Design review: a nanobody against a DUF3297 family protein

The starting design was a 117-residue nanobody (VHH) that sat with all three CDR loops against its target, a DUF3297 family protein from Burkholderiales. Every structure and binding outcome described here was predicted by computation, and none was measured.

Target sequence: MSDTTRPPLPDHLSVDPRSPHFHREVCEHAIGIRFNGKERQDVEEYCVSEGWIKVPAGRTLDRKGRPLLIKLKGAVEAYYA

Starting nanobody: QVQLQESGGGLVQAGGSLRLSCAASGSDIILYKMGWYRQAPGKQRELVAVIGALLTEYADSVKGRFTISRDNAKNTVYLQMDSLRPEDTAVYYCNARPYSDSSYNYWGQGTQVTVSS

Residues are numbered sequentially along each chain, not by an antibody scheme. In CDR1, the binder's D28 formed a salt bridge with target R24, I30 packed against the helical R24 and E28, and L31 rested on P17. Framework residue K33 paired with target E44, while R70 and N72 hydrogen-bonded to the backbone of target C27 and E28.

In CDR2, A53 lay against target C27 and made a backbone hydrogen bond with the strand residue I31, and L54 sat among target V15, I31, V43 and E44. CDR3 lay along the target's loops, with Y99 on V15, S100 on R18, S102 on P67 and S103 on G65. Each step changed the running best, which was at first this design.

Step 1. The binder bearing S100G, in CDR3, was predicted to hold the target less well than the running best. Serine had packed against target R18, whereas glycine kept only a backbone hydrogen bond to it. The lost packing, or glycine's greater flexibility, may account for the drop.

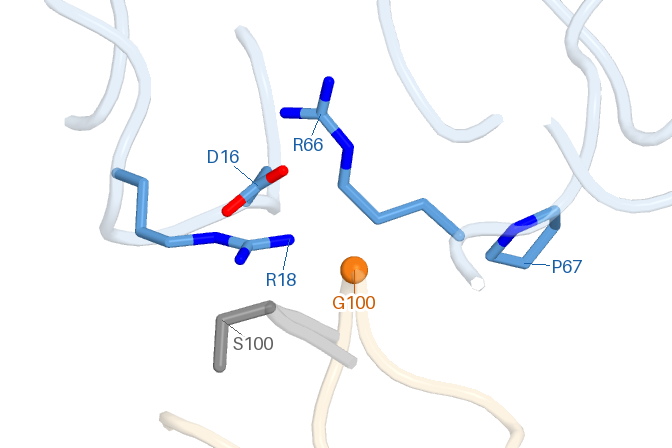
S100G near target D16, R18, R66 and P67, with the old side chain in gray, the new one in orange and target residues in blue. Here and below, any dashes link polar atoms that lie close in one sampled model; a bond that most other predictions lack is treated as absent in the text.

Step 2. Following D28T, in CDR1, predicted binding was weaker. Aspartate's salt bridge with target R24 gave way to a threonine that hardly reached the arginine. A neutral hydroxyl was probably a poor substitute for a carboxylate opposite this positive charge.

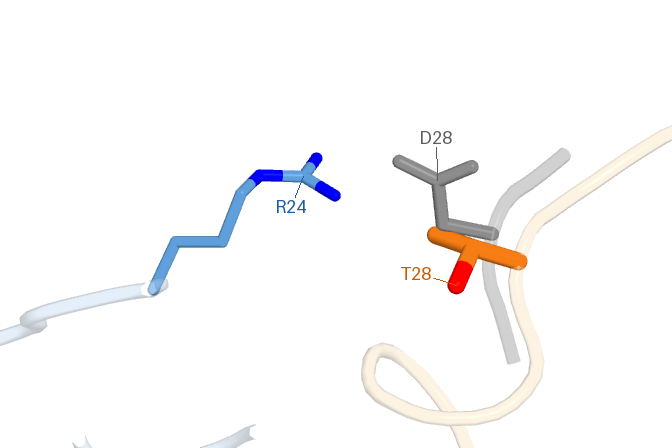
D28T beside target R24.

Step 3. With Y99K, in CDR3, predicted binding suffered badly. Tyrosine had packed against target V15, but the lysine variant could not be placed on the target with confidence. Losing a broad ring over a hydrophobic residue is a plausible cause, though no reliable contacts were available to support it.

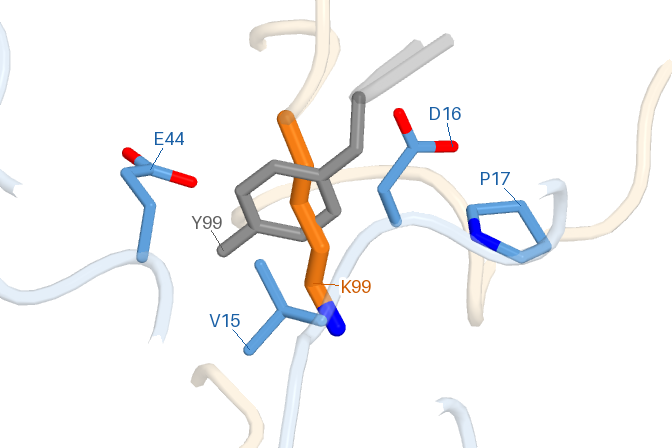
Y99K with target V15, D16, P17 and E44.

Step 4. The D28N variant was predicted to bind the target worse. Asparagine is about the size of aspartate but uncharged, and it only grazed target R24. The binder's N72 gained packing against target E28 without making up the difference. Together with step 2, this suggested that the charge was what mattered at position 28.

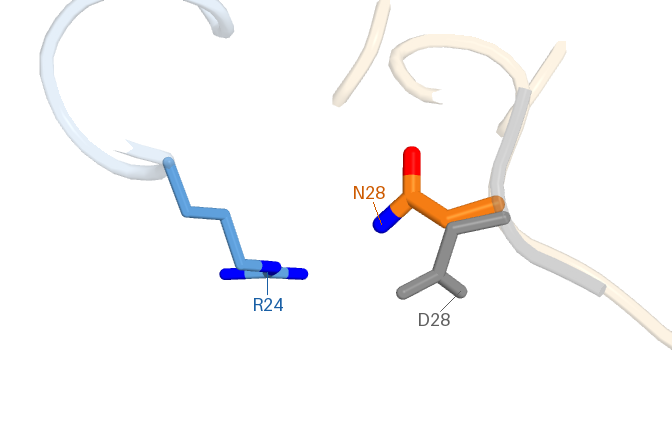
D28N beside target R24.

Step 5. I30S, in CDR1, seemed to hurt predicted binding severely. Isoleucine had lain against target R24 and E28, whose side chains offer nonpolar stems despite their charged tips. The serine variant had no dependable placement, perhaps because a small polar residue could not cover that face of the helix.

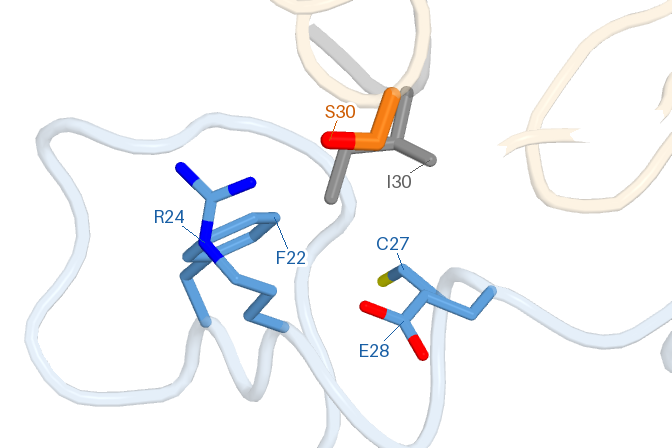
I30S laid onto the earlier design's pose, with target F22, R24, C27 and E28.

Step 6. When Y99D was modeled, the complex was strongly destabilized. Aspartate still touched target V15, as tyrosine had, but brought a negative charge close to target E44. The binder's S102 also lost its packing on target P67. Repulsion probably added to the cost of removing the ring.

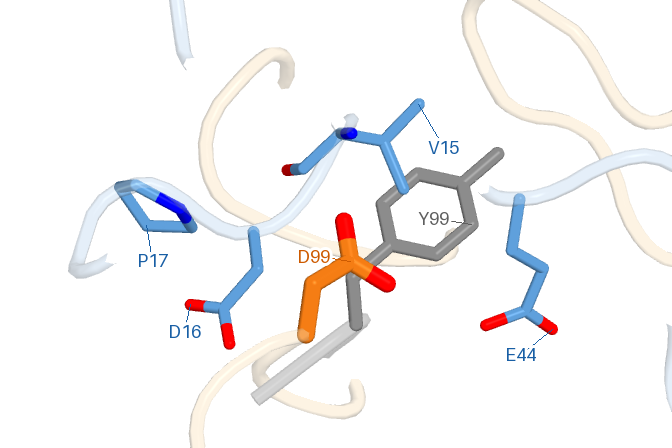
Y99D with target V15, D16, P17 and E44.

Step 7. The binder bearing I30N was predicted to hold the target far less well. As with serine, isoleucine's packing on target R24 and E28 gave way to an uncertain arrangement of the complex. Since the larger asparagine also fared badly, polarity looked a likelier problem than size alone.

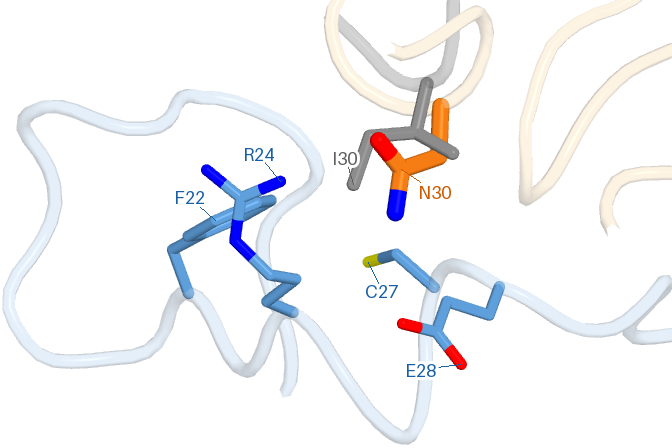
I30N with target F22, R24, C27 and E28.

Step 8. Following L54M, in CDR2, predicted binding was far stronger, and the variant became the running best. Leucine had touched target V15, I31, V43 and E44. Methionine gave up V15, kept the others and reached L13, I33 and Y46. It also made a backbone hydrogen bond with target V43, and the binder's T56 gained one with target Q41. The long, unbranched side chain apparently fitted further into this hydrophobic pocket and let CDR2 settle against the target's backbone.

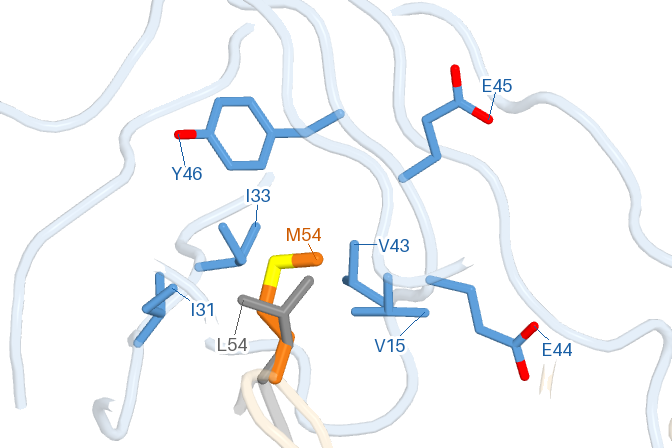
L54M among target V15, I31, I33, V43, E44, E45 and Y46.

Step 9. With S100W, predicted binding was about the same, and the change was not kept. In the running best, serine both packed on target R18 and made a backbone hydrogen bond to it. Tryptophan lost that bond but spread across target P17 and R18, so the gain and loss may have cancelled.

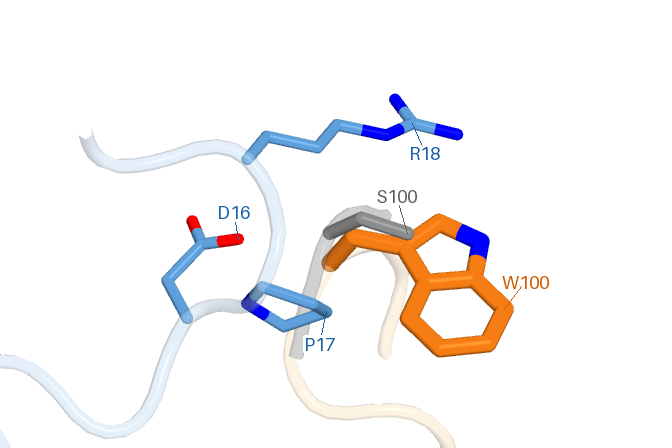
S100W with target D16, P17 and R18.

Step 10. The M54I variant was predicted to bind far worse. Isoleucine touched target V15, I31, I33 and V43, but lost methionine's contacts with L13, E44 and Y46 and the backbone bond to V43. The binder's Y99 also lost a contact with target E44. Hydrophobicity alone seemed insufficient, as a shorter side chain branched near the backbone did not reach as far.

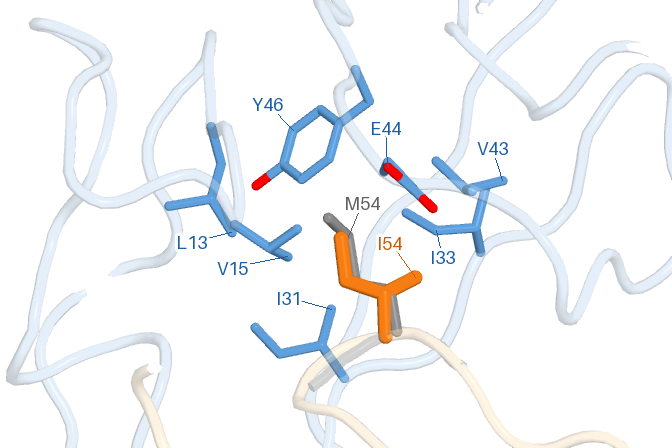
M54I among target L13, V15, I31, I33, V43, E44 and Y46.

Step 11. S102R, in CDR3, seemed to help predicted binding, and it joined L54M in the running best. Serine had only packed on target P67. Arginine kept that contact, added packing on L61, and formed a salt bridge with E44 and a backbone hydrogen bond with G65. Meanwhile, the binder's K33 lost its salt bridge with target E44, and Y99 lost its contact there. Because E44 merely changed partners, the benefit may have come from arginine's ability to pack against the loop while supplying the charge.

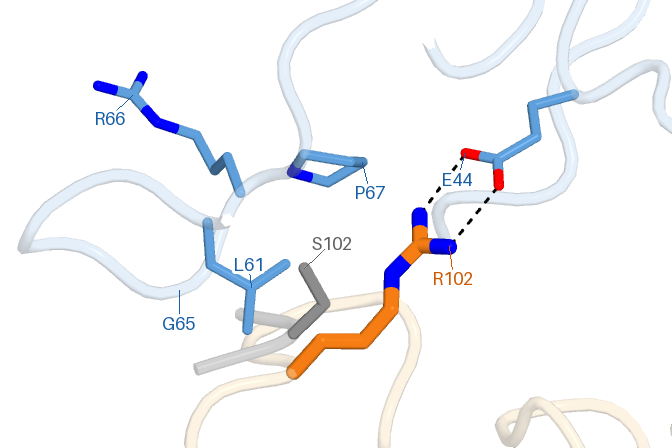
S102R with target E44, L61, G65, R66 and P67.

Step 12. When S100W was modeled again, now alongside R102, the stability of the complex was essentially unaffected. Tryptophan once more exchanged the backbone bond to target R18 for packing across P17 and R18. The site appeared to have room for bulk without rewarding it, and serine stayed.

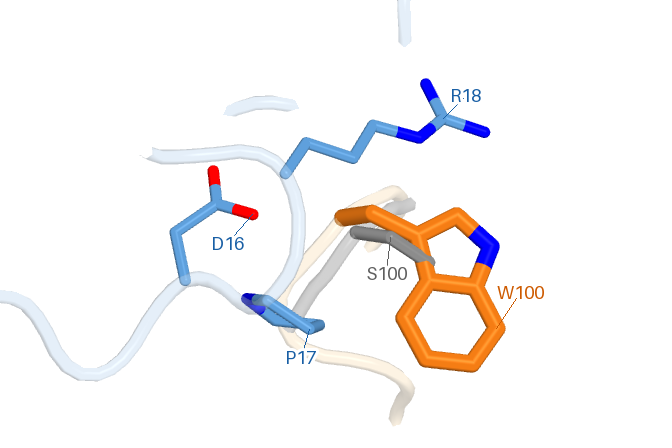
S100W with target D16, P17 and R18.

Step 13. The binder bearing L55R, in CDR2, was predicted to hold the target less well. Leucine had only brushed target Q41 and D42, while arginine packed on D42 and formed a salt bridge with E44. These apparent gains do not explain the result. One possibility is that a second arginine had little to offer E44, which was already paired with the binder's R102.

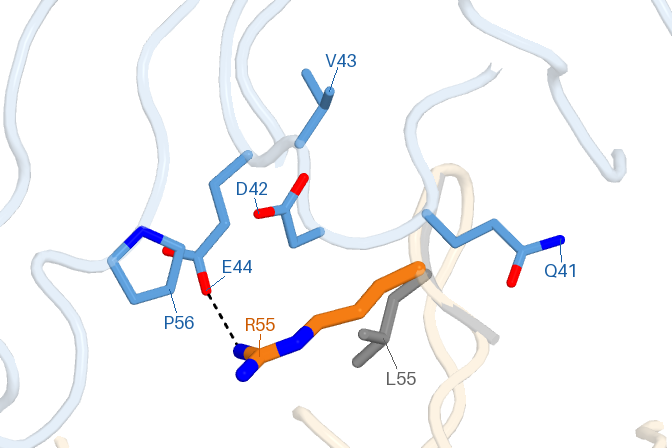
L55R with target Q41, D42, V43, E44 and P56.

Step 14. Following Y99E, predicted binding was weaker. Glutamate kept tyrosine's contact with target V15 but, like aspartate, put a negative charge near target E44. The binder's K33 regained its salt bridge with E44, and its E57 no longer sat close to the like-charged target D42. Neither apparently offset the exchange of a ring for an acid.

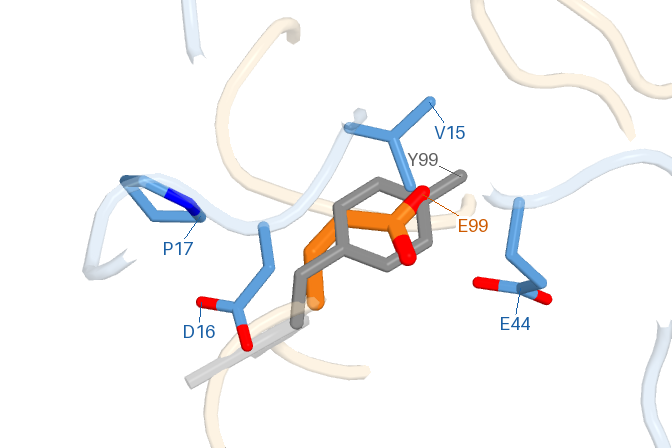
Y99E with target V15, D16, P17 and E44.

Step 15. With M54N, predicted binding suffered badly. Asparagine hydrogen-bonded to the backbone of target I31, R40, D42 and V43 and still packed on I33 and V43, but lost methionine's packing on L13, I31, E44 and Y46. The binder's E57 again left the vicinity of target D42. New polar bonds seemed a poor trade for filling the hydrophobic pocket.

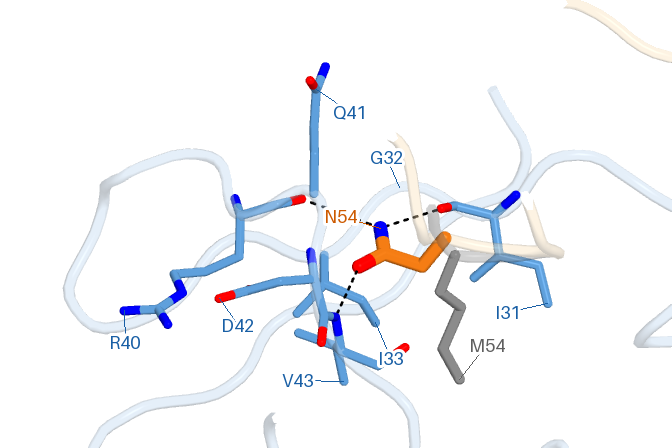
M54N among target I31, G32, I33, R40, Q41, D42 and V43.

Step 16. The Y99K variant, now carrying M54 and R102, was predicted to bind worse. This time lysine could be placed, against target V15 and P17, where tyrosine had packed on V15. The binder's M54 lost contact with target E44, and E57 was no longer near target D42. Since both positive and negative residues did poorly at position 99, repulsion could not be the whole explanation, and the loss of the uncharged ring was the likely common cause.

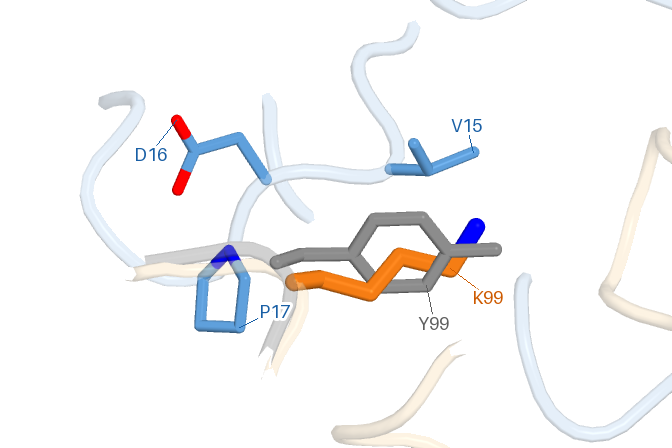
Y99K with target V15, D16 and P17.

Step 17. S100G, repeated on the current running best, seemed to hurt predicted binding. Glycine retained serine's backbone hydrogen bond to target R18 but lost the packing against it. That bond evidently was not enough alone.

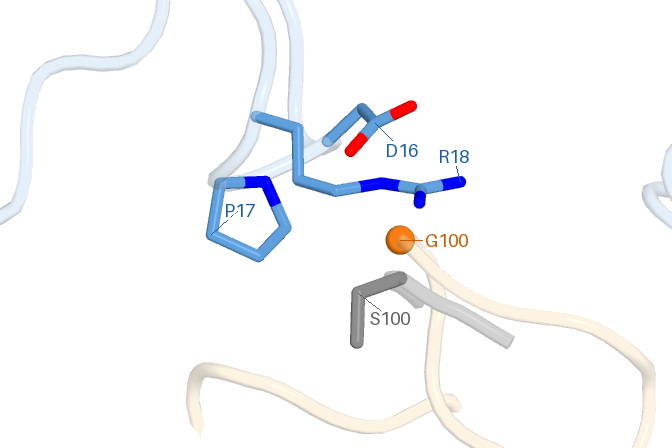
S100G with target D16, P17 and R18.

Step 18. When S100A was modeled, the complex was about as stable as before, and serine was retained. Alanine preserved both the backbone bond and the packing on target R18. Serine's hydroxyl therefore looked dispensable, with a methyl group sufficient to touch the arginine or to restrain the loop.

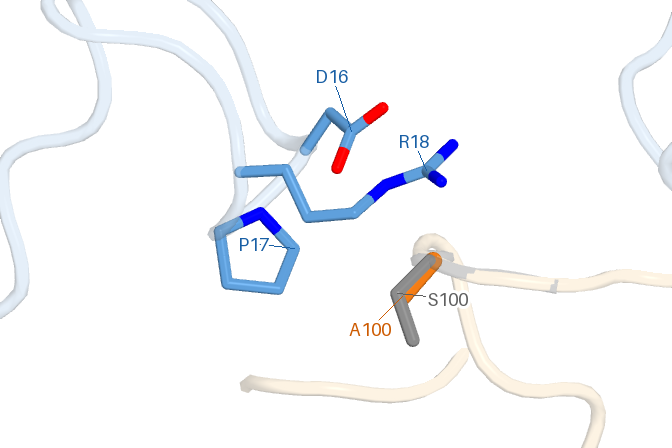
S100A with target D16, P17 and R18.

Step 19. The binder bearing I30V was predicted to hold the target better and became the running best. Valine kept isoleucine's packing on target R24 and E28 and added C27, while the binder's R70 gained a hydrogen bond to the backbone of target H29. Unlike serine and asparagine, valine stayed nonpolar, and its smaller size may have let the binder sit closer to the helix.

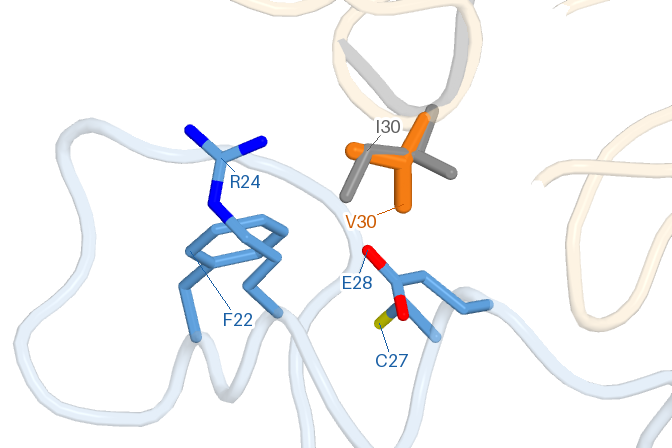
I30V with target F22, R24, C27 and E28.

The best design overall carried I30V/L54M/S102R. It was predicted to bind far better than the starting design, and its modeled interface was a confident one.

Final nanobody: QVQLQESGGGLVQAGGSLRLSCAASGSDIVLYKMGWYRQAPGKQRELVAVIGAMLTEYADSVKGRFTISRDNAKNTVYLQMDSLRPEDTAVYYCNARPYSDRSYNYWGQGTQVTVSS

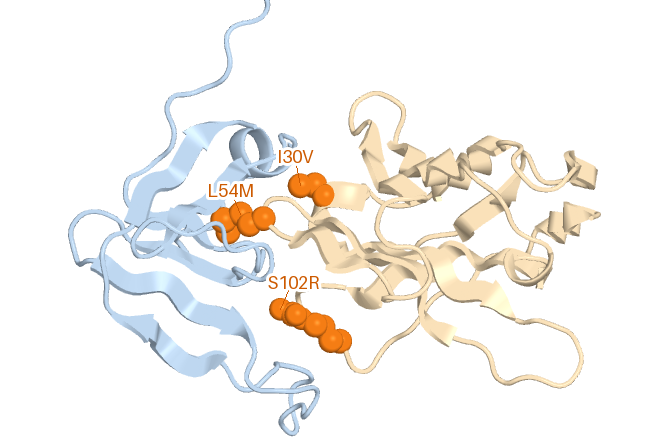
The whole final complex, with the target in pale blue, the binder in pale orange and the side chains changed by I30V/L54M/S102R as orange spheres.

Above all, the predictions favored a long, flexible, nonpolar side chain at binder position 54, in the target pocket formed by L13, I31, I33, V43 and Y46. Methionine suited it much better than leucine, isoleucine or asparagine. Against the target's helix, they favored a compact hydrophobic residue at position 30, preferably valine, and an acid at position 28 to pair with target R24. In CDR3, they favored tyrosine at 99 over target V15, and arginine at 102 to reach target E44 while lying along L61 and P67. Position 100 accepted serine, alanine or tryptophan against target R18. Backbone hydrogen bonds from binder A53, M54, T56 and R102 accompanied this packing, although their contribution was not tested separately.

The predictions argued against polar residues at 30 or 54, neutral replacements at 28, either charge at 99, glycine at 100 and an extra arginine at 55. Added hydrogen bonds or salt bridges did not by themselves improve predicted binding, whereas every change that was carried forward also extended the packing against the target.